# Shaping a nanobody against a Roseivirga VOC family protein

The nanobody covered a mixed surface on its target, a VOC family protein from Roseivirga. Helices and loops supplied a hydrophobic patch of leucine, methionine and phenylalanine, strands presented histidines among other polar and nonpolar side chains, and one loop carried acidic residues.

Target sequence: MKRAFAHLSFNGNCRAAMHFYKNCFGGELNMQTLEDMPQRHAFPPKLSQLVVHATLRSEQLILMASDLLDEPLTTGNHMSILLECQKEGEMEAIFDKLKMGGQVTRPIQKTHWGAMIGGLTDQFGNQWMLHHPLRTLTL

Starting nanobody: QVQLVESGGGLVRTGGSLRLSCAASGSIFFGSIWKWYRQAPGLQREWIATILSKKYIGYASSVEGRFTGSRENEETVYLYLNNLEPEDTAVYYCEVHDLFRKESYWGQGTQVTVSS

A model of the two together, with the target as the first chain:
């Protein structure tokens, strides 16, 4: 095992979700839809935007996603993606974008050891935590 | 290394049916794309079916309505051949394209022979 990556499953709205995440996090979005495949005409035209594979990539973040889930999609609270932000302003900006259409589960708060933590469920049902560690170890 | 093995070919009469299977040995990425092809003697390999998931399966016009693809699990796919005609006589191959590794793997093929 060399690396771990997040793979997000959607039920037809992966294109919208990945554009939303690009707006929240930045990075380069690469997406292969059914329309991009040589056998696209073997499928109904209404599926042309079905996402076969998508990757949002930056120096610090790789998200993979698709619309190719075999079972009915269910969402829950048993897992979340933790984003560690280098600056308080960055954390707040991402949090404000990511919460759009979703639900804040933990408002941004300072911990007693000086970190900033917030949590939310986004509009697609995915769980996120944002964390900004204590800025510098100065006494 | 992933290895694919097709099976289920054989001799059948016109109007008969067969079930082909393709099984992988080794790990395949969850979102891989499976395809079925066939090649008659002296002809180019012909695409037959693309299996994106259990839900999304597409067929070549030459076999649509007669052939049905399915995915059993992450390592096994089937091709149900119904209402077979002599023109369906070919070696049938499966391919899996691993979207994460960006590599394709092929099986050795299984012979289907349709007699009149």
């Amino acid at each position: 095992m060399k690396r771990a990556f997040a793979h997000l499953s959607f039920n037809g709205n992966c294109r919208a979700a990945m554009h939303f995440y690009k707006n929240c996090f930045g990075g380069e979005l690469n997406m292969q839809t059914l329309e991009d495949m040589p056998q696209r005409h073997a499928f109904p035209p209404k599926l042309s935007q079905l996402v076969v594979h998508a990757t949002l990539r930056s120096e610090q973040l790789i998200l993979m996603a698709s619309d190719l889930l075999d079972e009915p999609l269910t969402t829950g609270n048993h897992m979340s993606i933790l984003l560690e932000c280098q600056k308080e302003g960055e954390m707040e900006a991402i949090f404000d974008k990511l919460k759009m259409g979703g639900q804040v589960t933990r408002p941004i708060q300072k911990t007693h050891w000086g970190a900033m933590i917030g949590g939310l469920t986004d509009q697609f049902g995915n769980q996120w935590m944002l964390h900004h560690p204590l800025r510098t170890l100065t006494l | 290394q992933v290895q694919l093995v097709e099976s289920g070919g054989g001799l059948v009469r016109t109007g008969g049916s067969l079930r082909l299977s393709c099984a992988a040995s080794g790990s395949i990425f969850f979102g891989s794309i499976w395809k079925w092809y066939r090649q008659a003697p002296g002809l180019q390999r012909e695409w037959i079916a693309t299996i994106l998931s259990k839900k999304y399966i597409g067929y070549a016009s030459s076999v649509e309505g007669r052939f049905t693809g399915s995915r059993e699990n992450e390592e096994t796919v089937y091709l149900y051949l119904n209402n077979l005609e002599p023109e369906d006589t070919a070696v049938y191959y499966c391919e899996v394209h691993d979207l994460f590794r960006k590599e394709s793997y092929w099986g050795q093929g299984t012979q289907v022979t349709v007699s009149s």

Residues are numbered sequentially along each chain, not by an antibody scheme. At the start, the binder's CDR1 loop lay against target H7, M37 and V52, CDR2 stretched from target F43 and L47 to L68 and D70, and CDR3 reached target F5 and M64. Every structure here was computed, and every effect came from comparing predicted interfaces rather than from measurement. Each round made substitutions in the running best, initially the starting nanobody.

## Round 1

F30H/G58L changed a CDR1 ring resting on target H7 and a CDR2 glycine grazing target A42 and F43. The pair was expected to lower affinity sharply and was dropped. The binder could no longer be placed reliably, so no new contacts could be read. Leucine may have been too bulky for position 58, although F30H could also have been responsible.

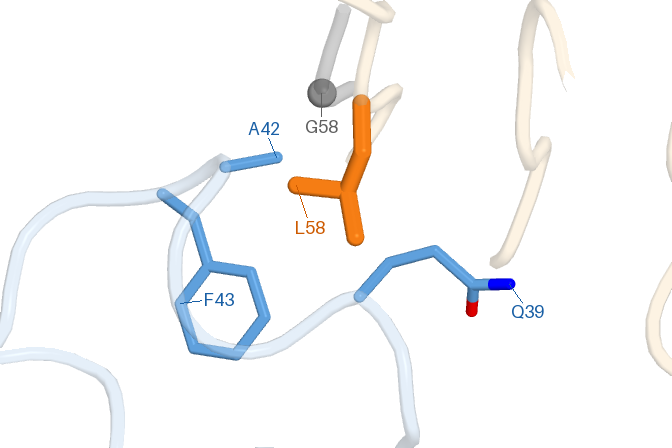
G58L near target Q39, A42 and F43, with the old side chain gray, the new one orange and target residues blue. In every panel, a dashed line is a polar contact in that particular model; only those that persist from model to model count as bonds in the text.

## Round 2

F30Y/I57W altered the same ring on target H7 and a CDR2 isoleucine that skimmed target F43. Carrying both, the binder was predicted to attach less firmly, and neither was kept. Y30 left H7 and only brushed target L68 and L69, W57 made little contact, and binder Y56 lost target L68. The larger side chains seemingly disturbed packing without replacing it.

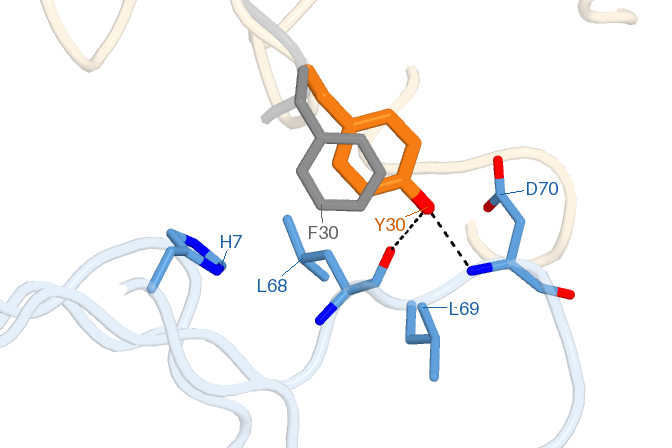
F30Y with target H7, L68, L69 and D70.

## Round 3

In I33M/S53R/Y56R/G58S, the old I33 had covered target M37 and V52, S53 had met target L68, and Y56 had lain across target L47, L50 and L68, while G58 was peripheral. The variant showed a large predicted affinity loss and was discarded. No dependable binding geometry emerged. Placing two charged arginines against leucines was a plausible cause.

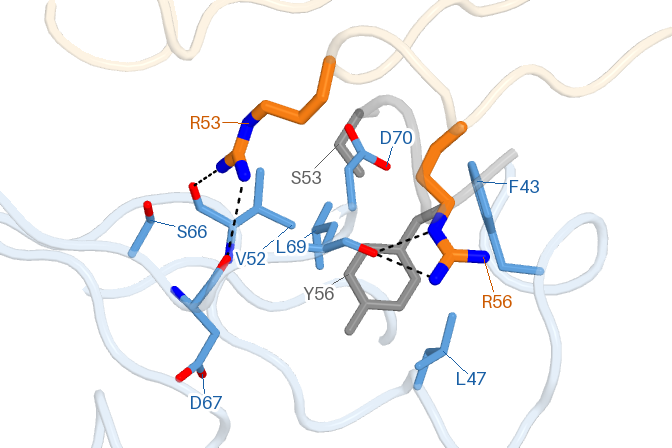
Y56R and S53R among target F43, L47, V52, L69 and D70.

## Round 4

G31T/L99P replaced a CDR1 glycine with no lasting contact and a CDR3 leucine that lightly touched target Q32, V52 and H53. With these in place, the modelled binder appeared to roughly match the running best, which was retained. P99 settled against target H53, while T31 only grazed target H7, S66 and L68. These small additions apparently brought little net benefit.

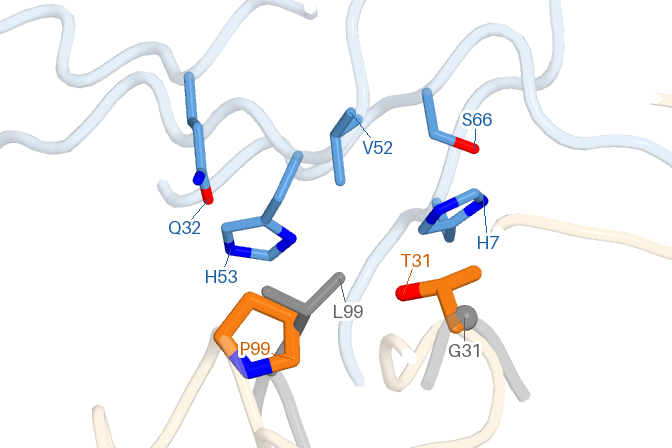
L99P and G31T beside target H7, Q32, V52, H53 and S66.

## Round 5

K35Y/L52E/Y56F/I57N changed a lysine hydrogen-bonded to target Q39, a leucine nestled against target M37, F43 and L68, the tyrosine on the target's leucines, and the peripheral I57. Following these substitutions, the complex was predicted to be far less stable, and they were dropped. The binder's position became uncertain. L52E was a natural suspect, since burying a carboxylate among nonpolar groups is costly, but it was not tested alone.

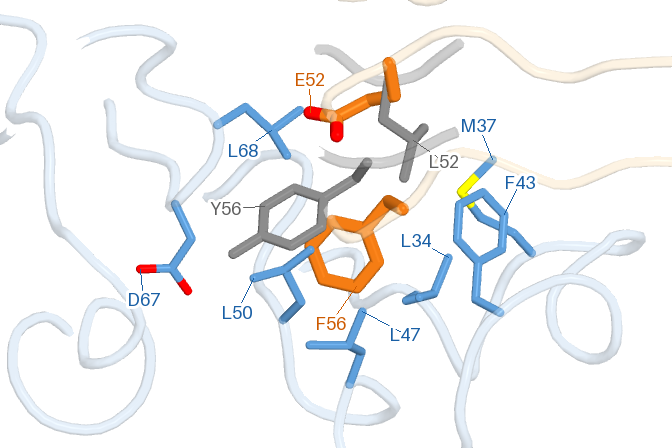
Y56F and L52E, laid onto the earlier design's pose, with target M37, F43, L47, L50 and L68.

## Round 6

L52S/Y59D exchanged that same leucine on target M37, F43 and L68, along with a tyrosine just reaching target A42. Predicted binding moved steeply downward, leaving the running best unchanged. The variant found no convincing orientation. A small polar serine probably could not fill the leucine's place, though the new aspartate may have contributed.

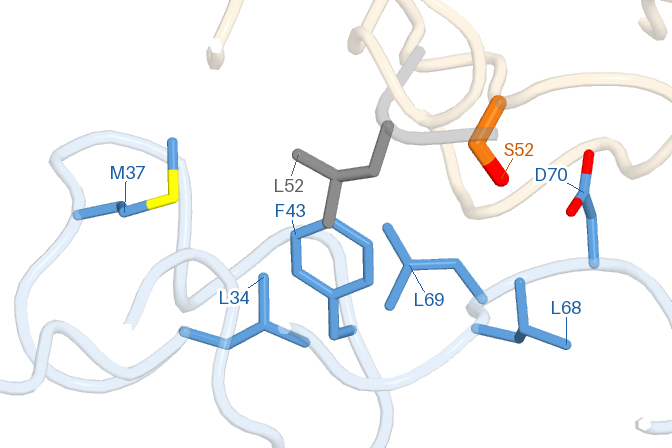
L52S surrounded by target L34, M37, F43 and L68.

## Round 7

Before F29Y/I33L/K35I/F100L, F29 grazed target H7, I33 covered target M37 and V52, K35 bonded to target Q39, and F100 rested on target F5 and M64. The set was expected to lower affinity and was not kept. Y29 gained a hydrogen bond to target H53, and L33 preserved its packing. However, I35 lost Q39, L100 made only faint contact, and binder T50 left target F43. Those losses presumably outweighed the new bond.

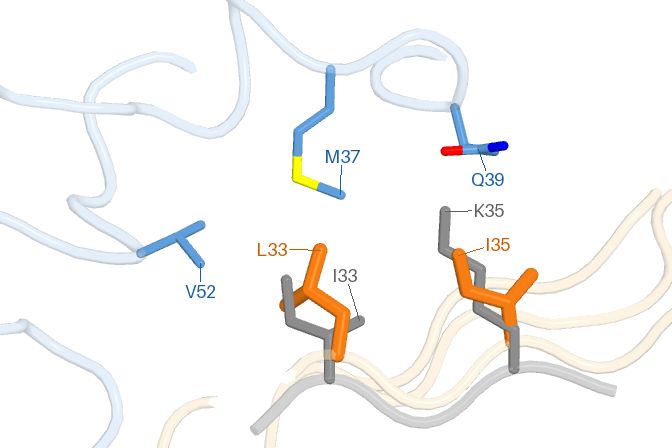
I33L and K35I facing target M37, Q39 and V52.

## Round 8

F30Y/K35Q/G58S/F100R replaced the ring on target H7, the lysine bonded to target Q39, the glycine near target A42, and the ring on target F5 and M64. Carrying these, the binder was predicted to hold less firmly, so the starting design stood.

Y30 hydrogen-bonded to H7, S58 bonded to the A42 backbone, and Q35 lay against Q39 without the former bond. R100 found no steady partner, and binder L52 shifted from target M37 to L34. With gains and losses so mixed, the contacts did not identify a cause.

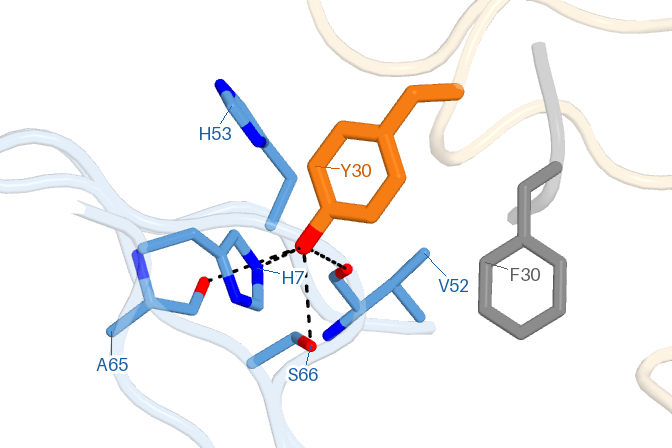
F30Y, with the old binder laid onto the new pose, near target H7, V52, H53 and S66.

## Round 9

G31N/L99P changed the uncontacted CDR1 glycine and the leucine skimming target Q32, V52 and H53. With both in place, the modelled binder appeared to outbind the running best and replaced it.

N31 hydrogen-bonded to target S66, and P99 packed against H53. Binder F29 also reached H53, while binder S53 and the K55 backbone bonded to target D70. Round 4 differed only in having threonine at 31, so asparagine made the difference in this background. Its longer amide side chain probably reached a partner that threonine could only brush.

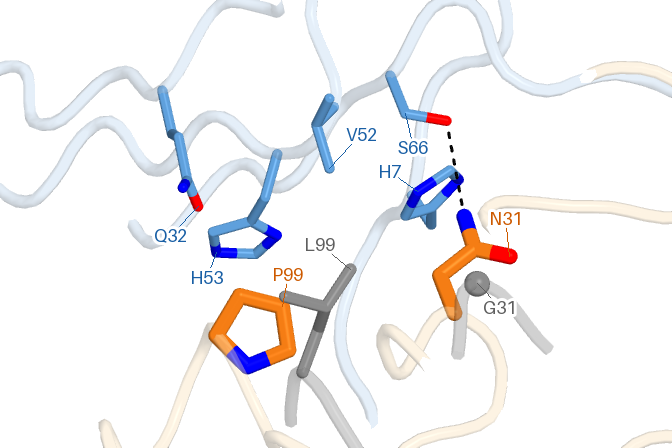
L99P and G31N beside target H7, Q32, V52, H53 and S66.

## Round 10

L52I/Y56R altered two CDR2 residues. L52 now contacted target L34, M37, F43, V52 and L68, and Y56 still covered target L47, L50 and L68. The variant gave a predicted affinity loss and was set aside. I52 gave up V52 and L68 while gaining target L69. R56 bonded to the L69 backbone but kept only L47 of its former partners. The patch seemed to prefer leucine's shape, tyrosine's broad ring, or both.

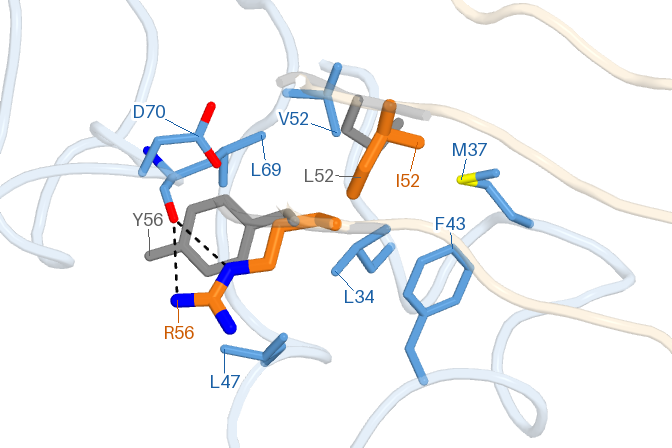
L52I and Y56R with target L34, M37, F43, L47 and L69.

## Round 11

F29W/I33Y/T50L/K102Y changed a ring on target H53 and M64, the isoleucine on target M37 and V52, a threonine on target F43, and a CDR3 lysine without a steady partner. The combination was expected to raise affinity and became the running best.

Y33 retained the old packing and added a hydrogen bond to target Q32. Binder L50 spread across target M37, Q39 and F43, W29 stayed on M64, and Y102 remained free. Binder N31 gained a bond to target H7, although K35 and S53 lost theirs to target Q39 and D70. Fuller coverage around M37 was a likely benefit, but no single substitution could be credited.

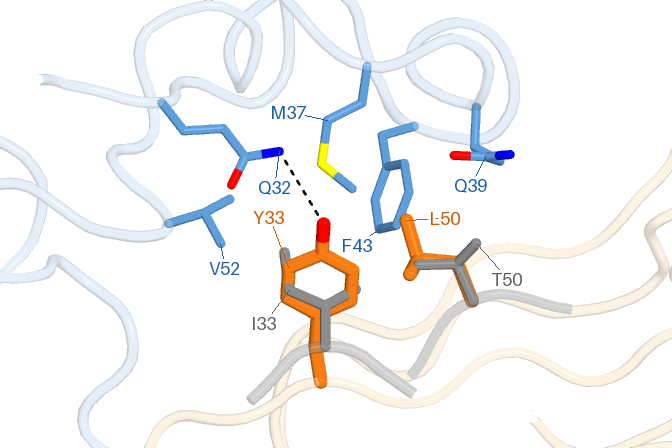
I33Y and T50L against target Q32, M37, Q39, F43 and V52.

## Round 12

K54H/F100L replaced a lysine that leaned on target D70 and bonded to it through the backbone, and the ring on target F5, H53 and M64. Following this pair, the computed complex was less stable, and the pair was dropped. H54 kept the backbone bond and added another to D70, but L100 retained only M64 and binder L52 lost target F43. Reduced packing may have outweighed the polar gains.

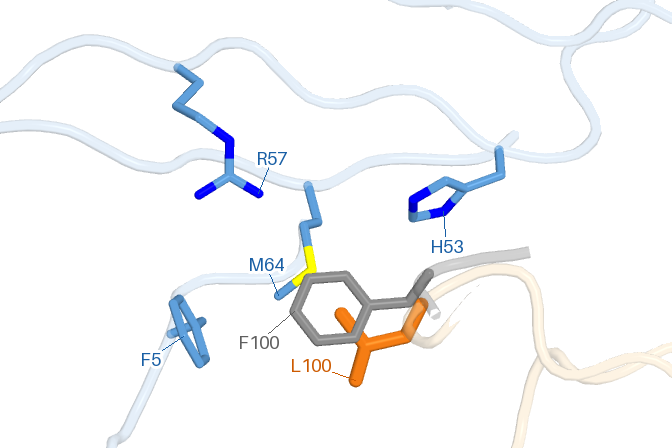
F100L near target F5, H53, R57 and M64.

## Round 13

Y33R/F100W exchanged the tyrosine engaging target Q32, M37 and V52, and again the ring on target F5, H53 and M64. The predicted direction for binding was downward, and neither was kept. R33 held Q32 and V52 but lost M37, while W100 traded H53 for target R57. Arginine seemingly reproduced tyrosine's hydrogen bond better than its nonpolar face, though the tryptophan's share was unknown.

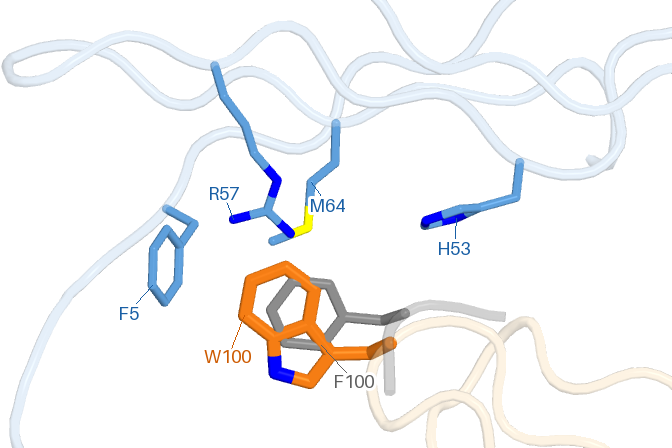
F100W near target F5, H53, R57 and M64.

## Round 14

P99S/F100L changed the proline on target H53 and its neighbour on target F5, H53 and M64. These were expected to leave affinity about intact, and the running best stayed. S99 still met H53, and L100 kept only M64. Binder K54 gained a salt bridge to target E71 and W29 reached target H7, perhaps offsetting lost hydrogen bonds from binder N31 and Y33. Tolerance of F100L here suggested that round 12 had suffered from K54H or from that particular pairing.

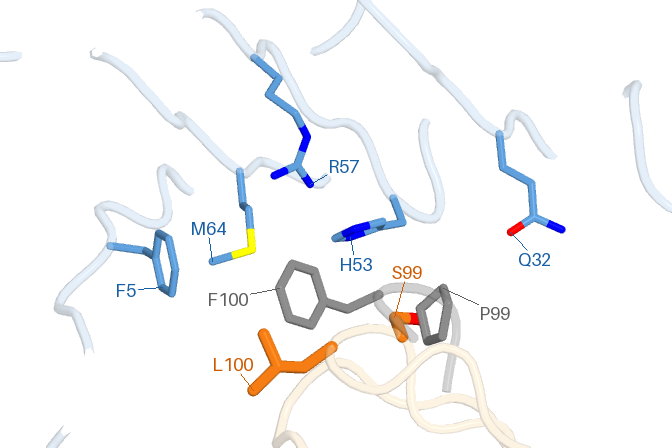
F100L and P99S with target F5, Q32, H53 and M64.

## Round 15

Before F30V/Y33F/I57F/F100Y, F30 rested on target H7, Y33 bonded to target Q32, I57 skimmed target F43, and F100 covered target F5, H53 and M64. Carrying the set, the binder was predicted to attach far less firmly, and it was discarded. V30 lost steady contact, F33 lacked the hydroxyl for Q32, Y100 left H53, and F57 added little. Binder N31 and W47 also lost target S66 and A42, respectively. A general loosening of CDR1 was a reasonable reading.

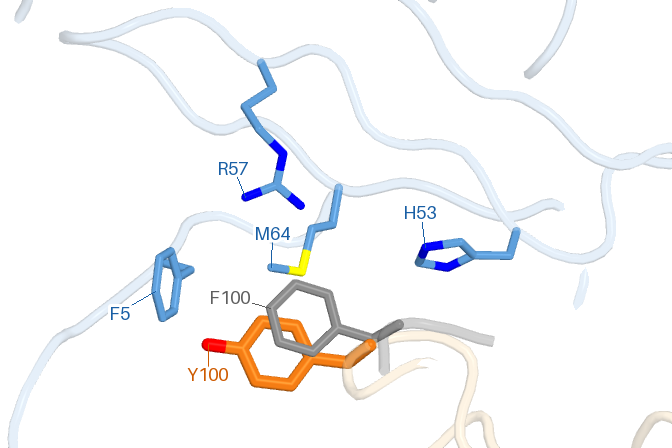
F100Y near target F5, H53, R57 and M64.

## Round 16

H97T/F100R replaced a CDR3 histidine with no lasting contact and the ring on target F5, H53 and M64. With these in place, the binder appeared in the prediction to outbind the running best, and both were carried forward.

T97 made no steady contact and R100 packed only on H53. Nearby, binder P99 gained target V52 and Y102 reached target Q32, while N31 lost its bond to target H7. CDR3 may have settled more favorably, but the substituted residues' own contacts did not explain the gain. F100R had also been part of the loss in round 8, so context probably mattered.

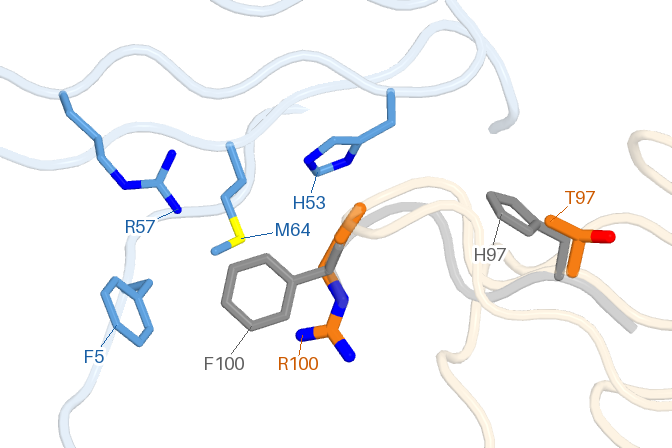
F100R and H97T with target F5, H53, R57 and M64.

## Round 17

L50T/L52I/K55R/Y102N changed the leucines that together covered target M37, Q39, F43 and V52, a lysine bonded to the target L69 backbone, and the tyrosine on target Q32. Following these substitutions, the modelled complex was less stable, and none was kept. T50 held only F43, R55 lost the bond, and N102 scarcely reached Q32. I52 swapped V52 for target L34 and L68. Thinner coverage was a likely cause, and L52I had again accompanied a loss.

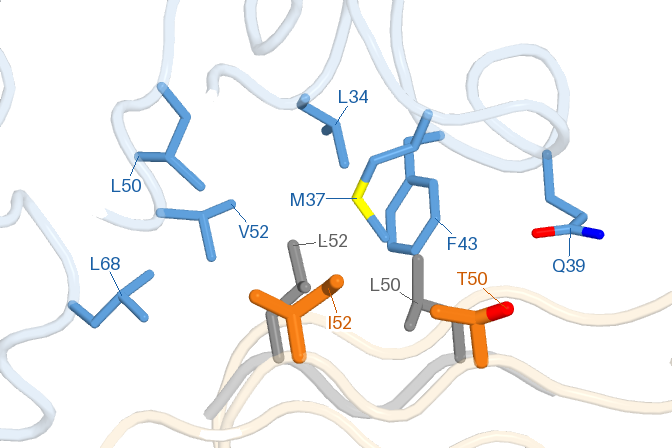
Binder L52I and L50T among target L34, M37, Q39, F43, V52 and L68.

## Round 18

In Y33L/K55S/P99R/Y102R, both old tyrosines had engaged target Q32, K55 had contacted target L69 and D70, and P99 had rested on target V52 and H53. Predicted binding went sharply downward, and the set was dropped. L33 kept only target M37, R102 had no steady partner, and binder L52 and Y56 lost target M37 and L50, respectively. New hydrogen bonds from S55 to D70 and from R99 to the V52 backbone apparently could not compensate.

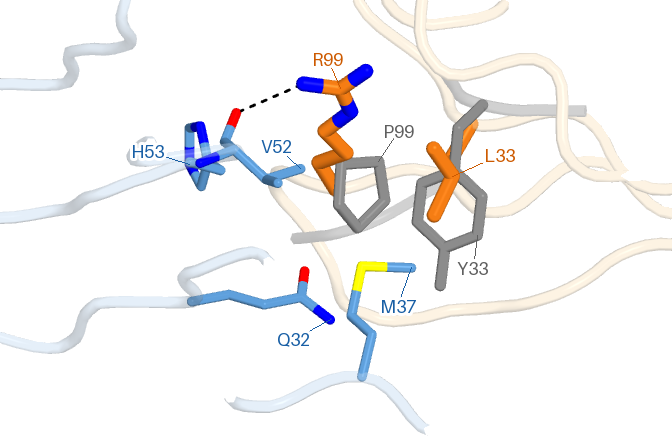
P99R and Y33L with target Q32, M37, V52 and H53.

## What the target wants from a binder

The best design came from round 16 and carried F29W/G31N/I33Y/T50L/H97T/L99P/F100R/K102Y. It was predicted to bind far better than the start, with a confidently modelled interface.

Final nanobody: QVQLVESGGGLVRTGGSLRLSCAASGSIWFNSYWKWYRQAPGLQREWIALILSKKYIGYASSVEGRFTGSRENEETVYLYLNNLEPEDTAVYYCEVTDPRRYESYWGQGTQVTVSS

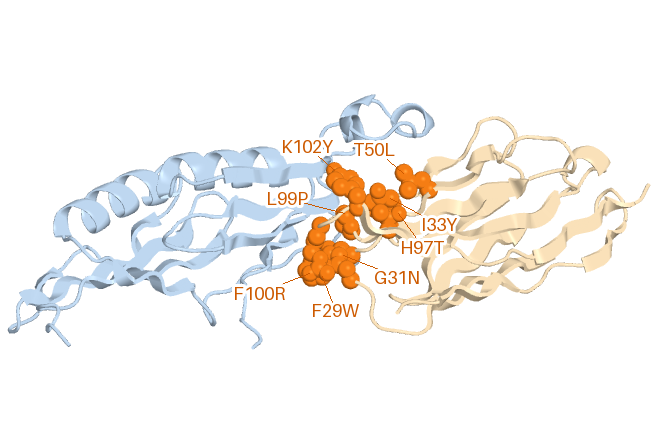
The whole final complex, with the target pale blue, the binder pale orange and side chains that differ from the start as orange spheres.

The predictions favored a nonpolar centre in CDR2, with leucines at binder positions 50 and 52 over target M37 and F43, and tyrosine at 56 across target L47, L50 and L68. Framework W47 flanked this centre at target Q39 and A42, while binder K54 and K55 held the target's L69 and D70 through bonds involving backbone atoms.

In CDR1, they favored aromatic rings at 29 and 30 near target H7, asparagine at 31 to reach target S66, and tyrosine at 33 to combine packing with a bond to target Q32. CDR3 covered target Q32, V52 and H53 through P99, R100 and Y102, and position 100 did not have to be aromatic.

Variants with polar or charged residues at 52, isoleucine there, arginine at 56, or any tested replacement of F30 or Y33 were all disfavored, although these changes always came with others. Overall, the predictions favored adding hydrogen bonds while preserving the nonpolar centre, and avoiding bonds gained at its expense.